The binder, an antibody Fv, covered a patch of NGG1p interacting factor NIF3 from Campylobacterales that spanned one helix face, the end of another helix with the loop following it, and the neighbouring strands. Aromatic and aliphatic side chains lay there among glutamates and lysines.

Target sequence: MIKNYQIIFYVPLGYCEVVKETMFEAGAGKVGNYEACAFQTKGEGQFRPIKEANPFLGEKDKLEKVAEYKVEMLCMGDKLEGAVKAMKKAHPYEEVAYGVFEMLEV

Starting Fv: VH: QVQLVQSGAEVKKPGSSVKVSCKASGGSDSIYLISWVRQAPGQGLEYLGWIITTISMTKYNEKFKGRVTITADKSTSTAYMELSSLRSEDTAVYYCARLLDIKLDSKDKAYWGQGTMVTVSS VL: DVVMTQSPLSLPVTLGQPASISCRSSQSLLLFFGIKLLYWFQQRPGQSPRRLIYKASNRDSGVPDRFSGSGSGTDFTLKISRVEAEDVGVYYCMQGLDMILTFGQGTKLEIK

Predicted starting complex, target first:
């Protein structure tokens, strides 16, 4: 029995469409007779660099805020590994903030 | 090592169109943008738009909306920029360039084509 | 729309003296992981531009040590510690926020 999953990830505004498209090509976002299914919410990501962080980070100890989309997308289990790999390949960051959640049938 | 080689200079009448080609060689299969930038004589650099050739996704500078079309032929590794309804103000050198990688922590180099002079004269 | 403002637009410099070019953006160019989407290009007379600095402060390979970039948020600077004759040309900053590219107006560096 193939399970459904919800993939949630965070992406800078201008990269949202590129990442979604590569995931759709890998088979994510198909619901019944519909494809390219996703939901995104514009929001504000934040972080504070610490002294021992990579010098590429912003000013130490300063809370930084960045506009991002939170993207939600359904994915069948047989496409999950491919979709997550596609997401990471197209994502502007090497370390992607994301989660994968198994959906219960009720 | 990426090389970007553009088509030759063109002279056009007002109201016509021009299509400039940009052939890439030596590239990898990674996802990247081919951008188009122009420079009128004695003026600064002006962005026109870009294409991500692997997924055929484009984005255009709103100033040129409706007049610029960017396409690609992956089999020949060639991108194209077509500018329609030409005016004398469109006289410029047109560059293709690889200016940004999608991966923001990438150390990939920037590459510029040699430029294509497009002259629009009555 | 991000607006990029360079100053000065014309920069006559005596050989061997330092030069400084300012670039200001209308929006912060800072992203997650401290990435700053600000780039500097040099265009010598009759040539295609070439990149000098990427991500605000990183020199491209082959760019002399006398070039340095700094800044954060909205204010960025390109410095040349000792101007040489080969540095004549026009310098552009560029931002890439949200994959929309915007160039500054350019700064023409000349030897006086």
């Amino acid at each position: 029995m193939i399970k459904n999953y919800q993939i949630i990830f965070y992406v800078p505004l201008g990269y949202c469409e590129v990442v979604k498209e590569t995931m759709f090509e890998a088979g994510a976002g198909k619901v019944g007779n519909y494809e390219a299914c996703a939901f995104q919410t514009k929001g504000e990501g934040q972080f504070r660099p610490i002294k021992e962080a990579n010098p590429f980070l912003g000013e130490k100890d300063k809370l930084e805020k960045v506009a991002e989309y939170k993207v939600e997308m359904l994915c069948m289990g047989d496409k999950l590994e491919g979709a997550v790999k596609a997401m990471k390949k197209a994502h502007p960051y090497e370390e992607v903030a994301y989660g994968v959640f198994e959906m219960l049938e009720v | 090592q990426v090389q970007l080689v553009q088509s030759g200079a063109e002279v056009k009448k007002p109201g016509s169109s021009v299509k400039v080609s940009c052939k890439a060689s030596g590239g990898s299969d990674s996802i990247y943008l081919i951008s188009w930038v122009r420079q009128a004589p004695g003026q600064g650099l002006e962005y026109l738009g870009w294409i991500i050739t692997t997924i055929s996704m484009t984005k255009y500078n709103e100033k040129f909306k409706g007049r610029v079309t960017i396409t690609a032929d992956k089999s020949t590794s060639t991108a194209y920029m077509e500018l329609s309804s030409l005016r004398s103000e469109d006289t410029a050198v047109y560059y293709c360039a690889r200016l940004l990688d999608i991966k923001l922590d990438s150390k990939d180099k920037a590459y510029w084509g040699q430029g294509t002079m497009v002259t629009v004269s009555s | 729309d991000v607006v990029m403002t360079q100053s000065p637009l014309s920069l006559p410099v005596t050989l061997g003296q330092p030069a400084s070019i300012s670039c200001r953006s209308s929006q912060s160019l800072l992203l997650f992981f401290g990435i700053k989407l600000l780039y500097w290009f040099q265009q010598r007379p009759g040539q295609s531009p070439r990149r000098l600095i990427y991500k605000a402060s990183n020199r491209d390979s082959g760019v002399p040590d006398r070039f340095s970039g700094s800044g954060s948020g909205t204010d960025f600077t390109l410095k040349i510690s000792r101007v040489e004759a080969e540095d004549v040309g026009v310098y552009y900053c560029m931002q890439g926020l949200d994959m929309i590219l915007t160039f500054g107006q350019g700064t023409k560096l000349e030897i006086k």

All structures and binding changes described here were computational predictions, not experimental observations. Binder residues are marked HC (heavy chain) or LC (light chain) and numbered sequentially along each chain; unmarked residues are the target's.

At the start, CDR-H2 lay along the helix from E17 to E25, CDR-H3 met Y15 and the stretch from K88 to E94, CDR-L1 gathered around Y93, and CDR-L3 touched G14 and Y15. Each mutant was made from and compared with the incumbent, the best design up to that point.

HC D105W/LC G96E replaced a CDR-H3 aspartate close to the like-charged E94 and a CDR-L3 glycine that grazed Y15. The pair was predicted to be harmless but no improvement, and was dropped. The tryptophan lay against Y93 and E94, while the glutamate still only grazed Y15. Contacts lost at K89 and H91 may have offset any relief from repulsion.

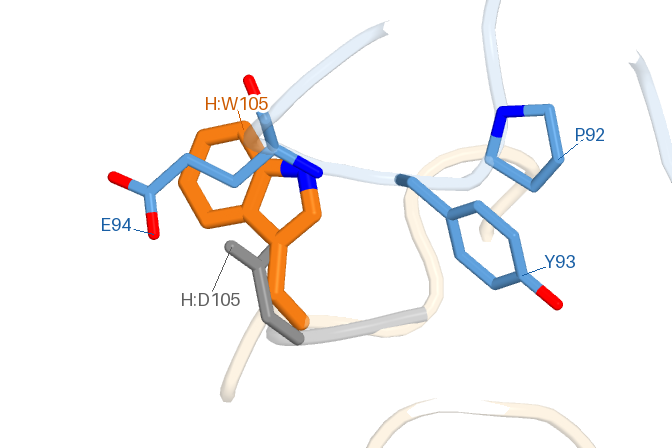
HC D105W beside target P92, Y93 and E94, with the old side chain gray, the new one orange and target residues blue. Only one of the repeated predictions is pictured each time, with dashes for its possible hydrogen bonds; only those that persist from model to model count as bonds in the text.

HC S56N/D105Q changed the same aspartate next to E94, along with a CDR-H2 serine that had no lasting target contact. This was predicted to be helpful, and the mutant became the incumbent. HC Q105 hydrogen-bonded to the E94 backbone, while HC N56 stayed unengaged. Trading repulsion for a hydrogen bond was the likely benefit, although neither mutation was tested alone.

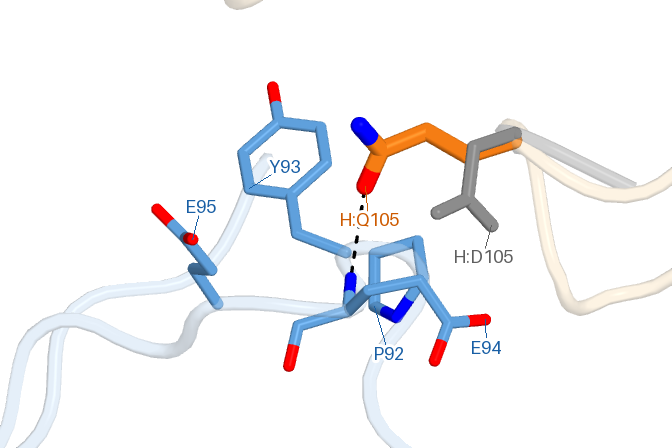
HC D105Q with target P92, Y93, E94 and E95.

HC L104I/LC K36N altered a CDR-H3 leucine resting on Y15 and P92 and a CDR-L1 lysine that brushed F56. The prediction was neutral, so the incumbent stayed. The isoleucine touched Y93 in place of Y15, and the asparagine made no steady contact. The backbone-to-backbone hydrogen bond with P92 survived, which may explain the tolerance.

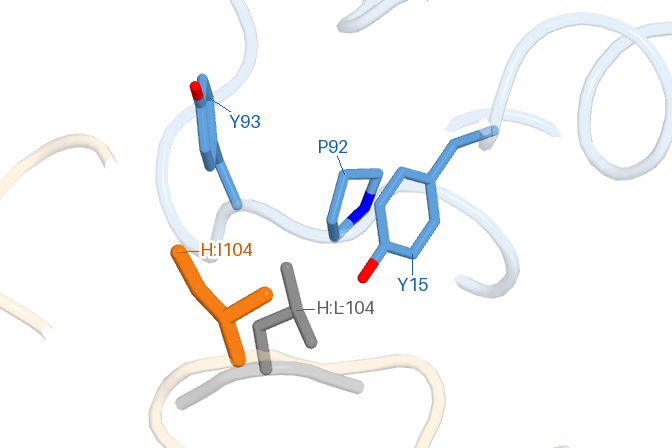
HC L104I with target Y15, P92 and Y93.

LC L31W enlarged a CDR-L1 leucine in faint contact with F47, V66 and Y93. It was predicted to be harmful and was discarded. The tryptophan reached P12, Y15, P92 and Y93, but LC L30 lost E64 and LC F32 lost G45, suggesting that the bulky ring displaced its own loop.

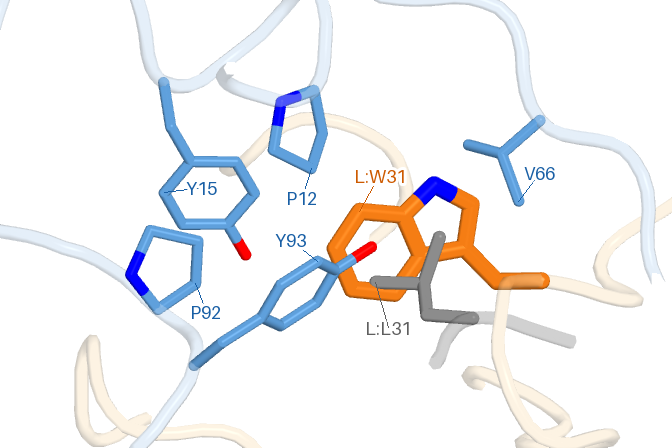
LC L31W with target P12, Y15, V66, P92 and Y93.

LC D98F removed a CDR-L3 aspartate that sat against G14 and hydrogen-bonded to its backbone. Predicted to be harmless, it offered no advantage and was not kept. The phenylalanine leaned on L13 instead, perhaps an even exchange of polar for nonpolar contact.

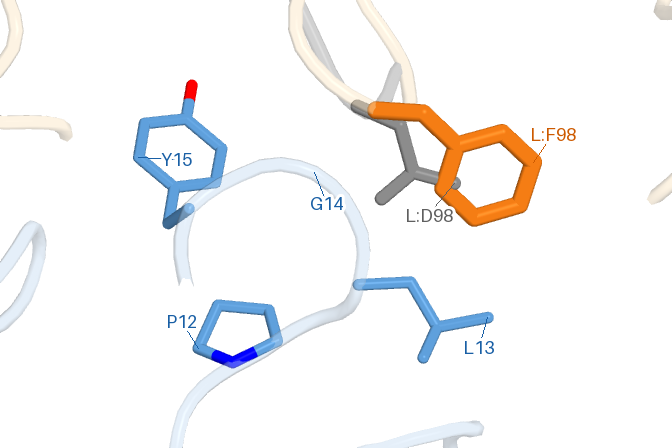
LC D98F with target P12, L13, G14 and Y15.

HC S30G/LC L30N changed a CDR-H1 serine without a steady partner and a CDR-L1 leucine lying against E64. The mutations were predicted to be helpful together and were carried forward. The glycine only grazed K89 and the asparagine V66, but HC I102 gained V18 and LC F32 gained K65. The loops may have settled better, though the credit could not be divided.

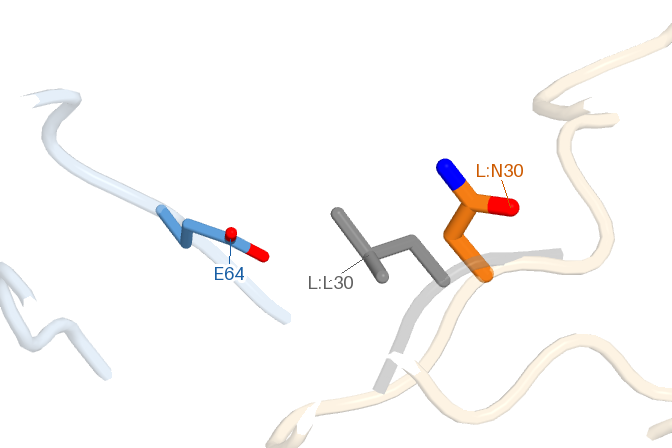
LC L30N with target E64.

HC K103Q/LC G34I replaced the CDR-H3 lysine that hydrogen-bonded to the K88 and H91 backbones and a CDR-L1 glycine that skimmed L57. This was predicted to be very harmful and was rejected. The glutamine made neither bond. The isoleucine met P55, L57 and G58, while LC F32 lost G45, Q46 and K65. Lysine suits the free carbonyls at a helix end, so its loss was a plausible cause, as was disturbance of CDR-L1.

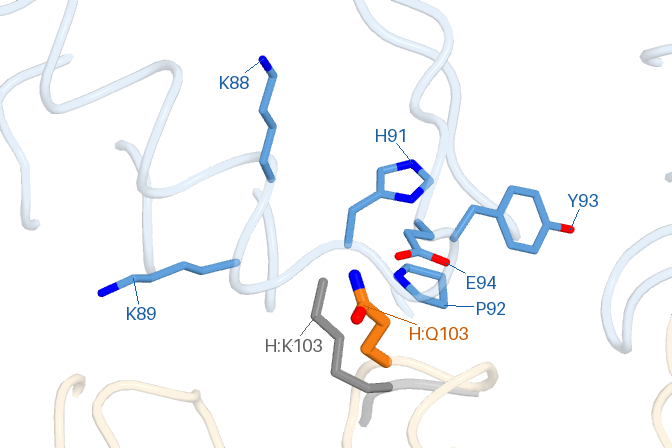
HC K103Q with target K88, K89 and H91 to E94.

LC G34P changed only that glycine near L57. The prediction was harmful, and the glycine stayed. Proline pressed on L57, but LC F32 left G45 and Q46, and HC Q105 lost its hydrogen bond. The loop probably needed a backbone shape that glycine adopts more easily.

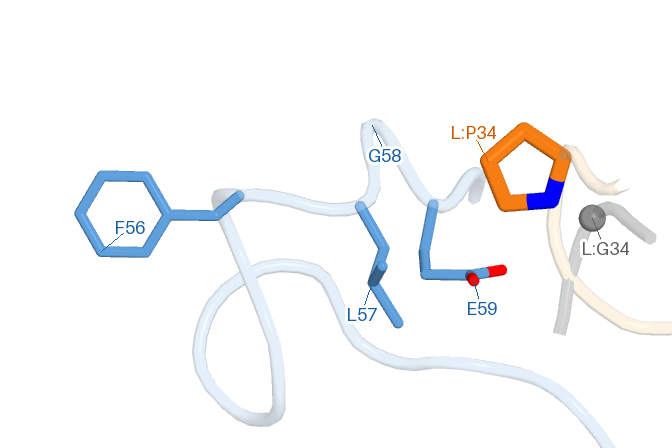
LC G34P with target F56, L57, G58 and E59.

HC T54A trimmed a CDR-H2 threonine that hardly reached E25. It was predicted to make no real difference and was left behind. Alanine touched E25 just as lightly, as expected of a peripheral position.

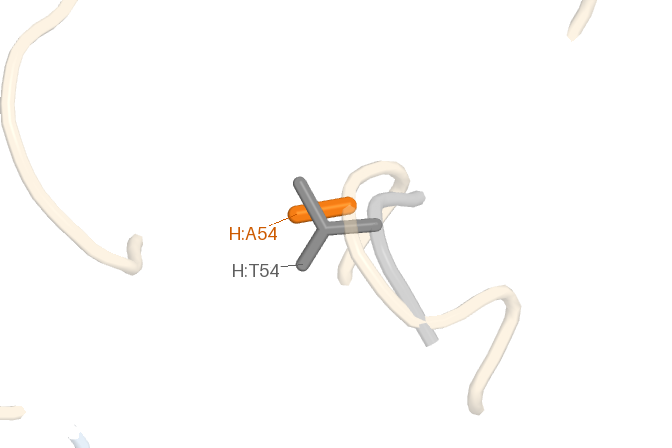
HC T54A, with no target residue near enough to draw.

LC L31N/F32L changed two CDR-L1 neighbours. The leucine grazed E64, V66 and Y93; the phenylalanine contacted G45 to F47, E64 to V66, E68 and Y93, and its backbone hydrogen-bonded to Y93. The pair was predicted to be severely harmful and was discarded. LC N31 had no steady contact, LC L32 reached only V66 and A67, and LC I35 lost Y93. The loop had apparently slipped from its seat.

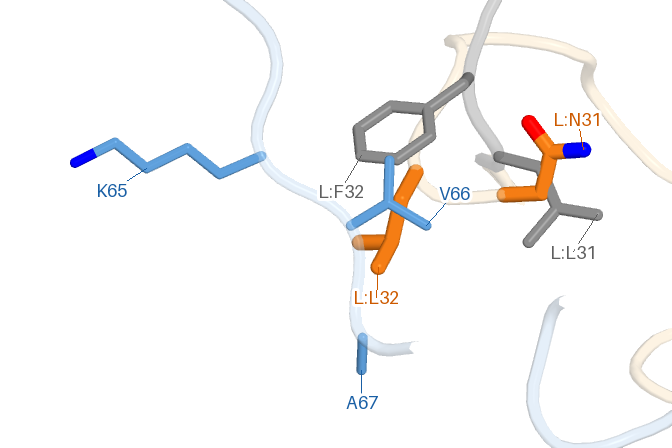
LC L31N/F32L with target K65, V66 and A67, the old binder superimposed on the new pose.

HC I102M/LC L31W replaced a CDR-H3 isoleucine on Y15 and V18 and the lightly engaged CDR-L1 leucine. Predicted to be very harmful, it left the incumbent in place. Methionine kept both partners, the tryptophan rested only on P12, and LC F32 again lost G45. The tryptophan was suspect from its earlier result, but the larger penalty could have reflected the methionine or the changed incumbent.

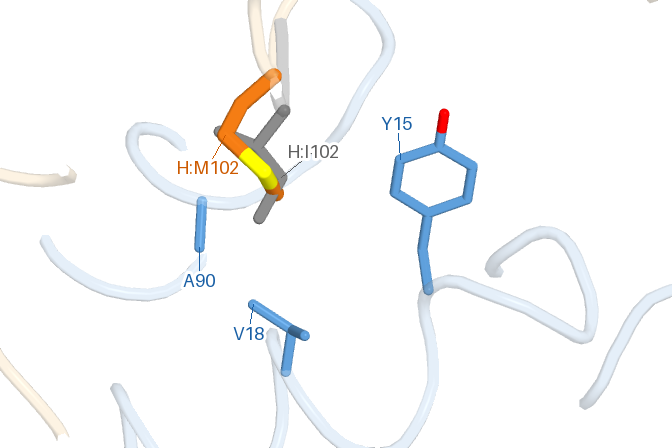
HC I102M with target Y15, V18 and A90.

HC Q105N/LC F32L shortened the glutamine bonded to the E94 backbone and the phenylalanine nestled between the strands and Y93. This was predicted to be harmful and was not adopted. Asparagine touched E94 without the bond, and leucine gave up G45, Q46, E68 and the backbone bond to Y93. Shorter reach at either position could have been responsible.

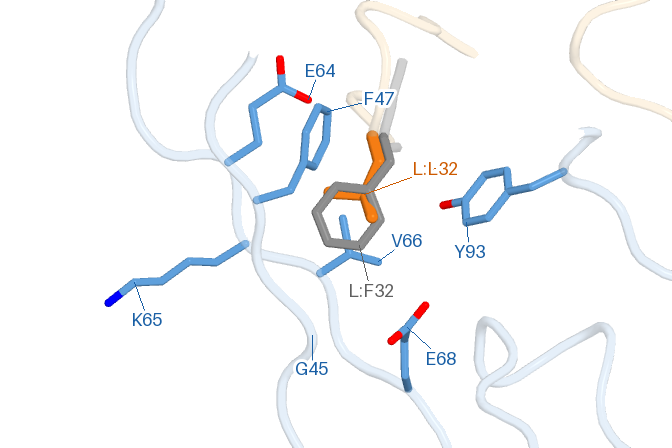
LC F32L with target G45, F47, E64 to V66, E68 and Y93.

LC D98L again replaced the aspartate bonded to G14. It was predicted to be harmless, without displacing the incumbent. Leucine lay against L13 and G14, further evidence that the hydrogen bond was dispensable.

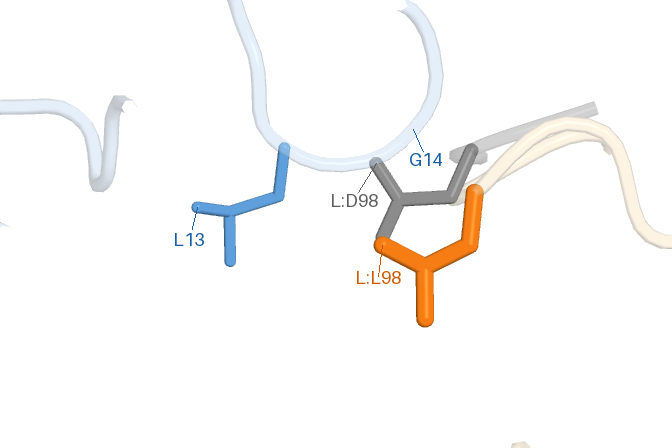
LC D98L with target L13 and G14.

HC Q105P exchanged the glutamine at E94 on its own. The mutation was predicted to be harmful and was dropped. Proline still touched E94 but could not donate a hydrogen bond, and LC D98 came away from G14. This supported a role for the glutamine's bond, although backbone stiffening may also have mattered.

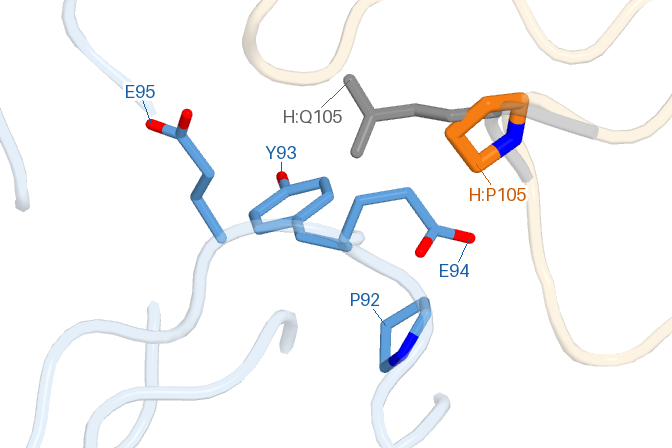
HC Q105P with target P92, Y93, E94 and E95.

HC I52V/LC D98G shrank a CDR-H2 isoleucine on V18 and the aspartate on G14. The predicted effect was neutral, and neither was retained. Both new residues only brushed their partners; new contacts elsewhere, at P12, H91 and Y93, may have compensated.

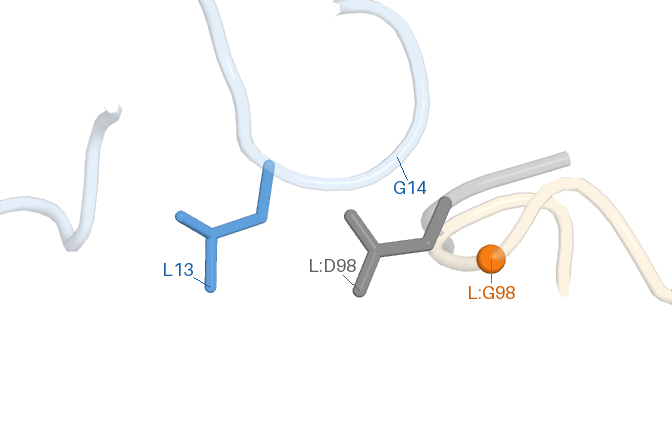
LC D98G with target L13 and G14.

HC L104Y/LC G34F put aromatic rings in place of the leucine on Y15 and P92 and the glycine near L57. The combination was predicted to be very harmful and was rejected. Tyrosine kept the leucine's contacts and added Y93, while phenylalanine met P49, N54 and E59. With few contacts lost, these did not explain the penalty, though strain from replacing the glycine would fit the earlier mutants.

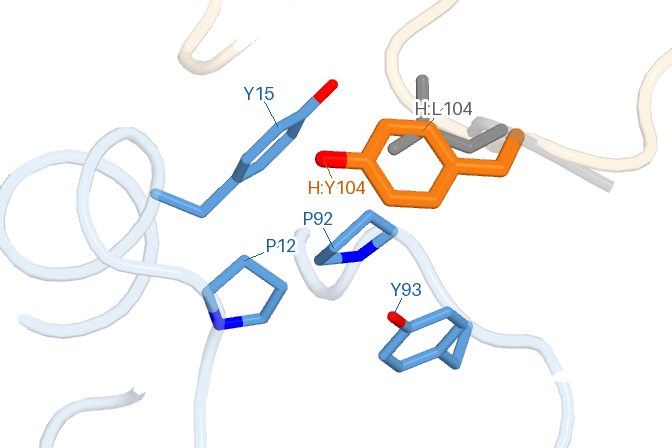
HC L104Y with target P12, Y15, P92 and Y93.

LC M99L changed a CDR-L3 methionine lying on Y15. It was predicted to be helpful and gave a new incumbent. Leucine stayed on Y15, while the binder gained contacts at P12, H91 and Y93 and lost some at V18 and G14. Similar shifts had accompanied a neutral mutant, so a better fit of the less flexible leucine against the ring seemed the likelier reason.

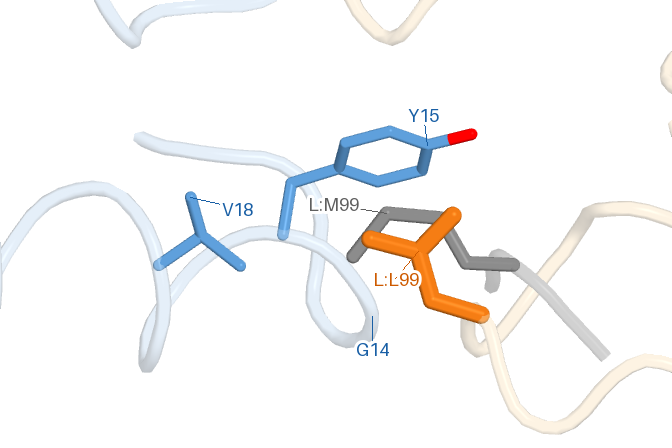
LC M99L with target G14, Y15 and V18.

The best design overall carried HC S30G/S56N/D105Q and LC L30N/M99L. It was predicted to be far better than the start, with a confidently modelled interface.

Final Fv: VH: QVQLVQSGAEVKKPGSSVKVSCKASGGSDGIYLISWVRQAPGQGLEYLGWIITTINMTKYNEKFKGRVTITADKSTSTAYMELSSLRSEDTAVYYCARLLDIKLQSKDKAYWGQGTMVTVSS VL: DVVMTQSPLSLPVTLGQPASISCRSSQSLNLFFGIKLLYWFQQRPGQSPRRLIYKASNRDSGVPDRFSGSGSGTDFTLKISRVEAEDVGVYYCMQGLDLILTFGQGTKLEIK

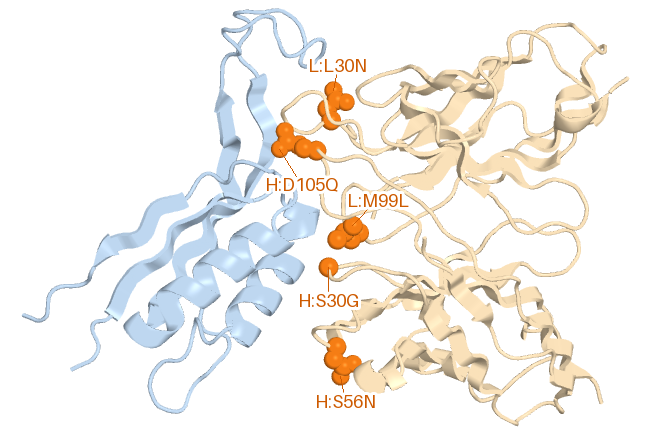
The whole final complex, with the target pale blue, the binder pale orange and side chains that differ from the start as orange spheres.

Against this target, the predictions favored nonpolar cover for Y15, P92 and Y93, supported by hydrogen bonds to the target backbone. In the light chain, that meant an aromatic LC F32 between Y93 and the strands, leucine at LC 31, glycine at LC 34, and leucine over methionine at LC 99. In CDR-H3, it meant aliphatic residues at HC 102 and HC 104, lysine at HC 103 for the K88 and H91 backbones, and a neutral donor at HC 105 long enough to reach the E94 backbone. Several of these preferences, including those for LC F32 and HC K103, rested on paired mutations.

LC 98 accepted side chains of very different sizes, and HC 54 tolerated alanine. The predictions disfavored tryptophan at LC 31, proline at HC 105, and probably an acid beside E94 or anything bulky or rigid at LC 34. Extra contacts at a mutated position did not pay when they came with a loosening of LC F32.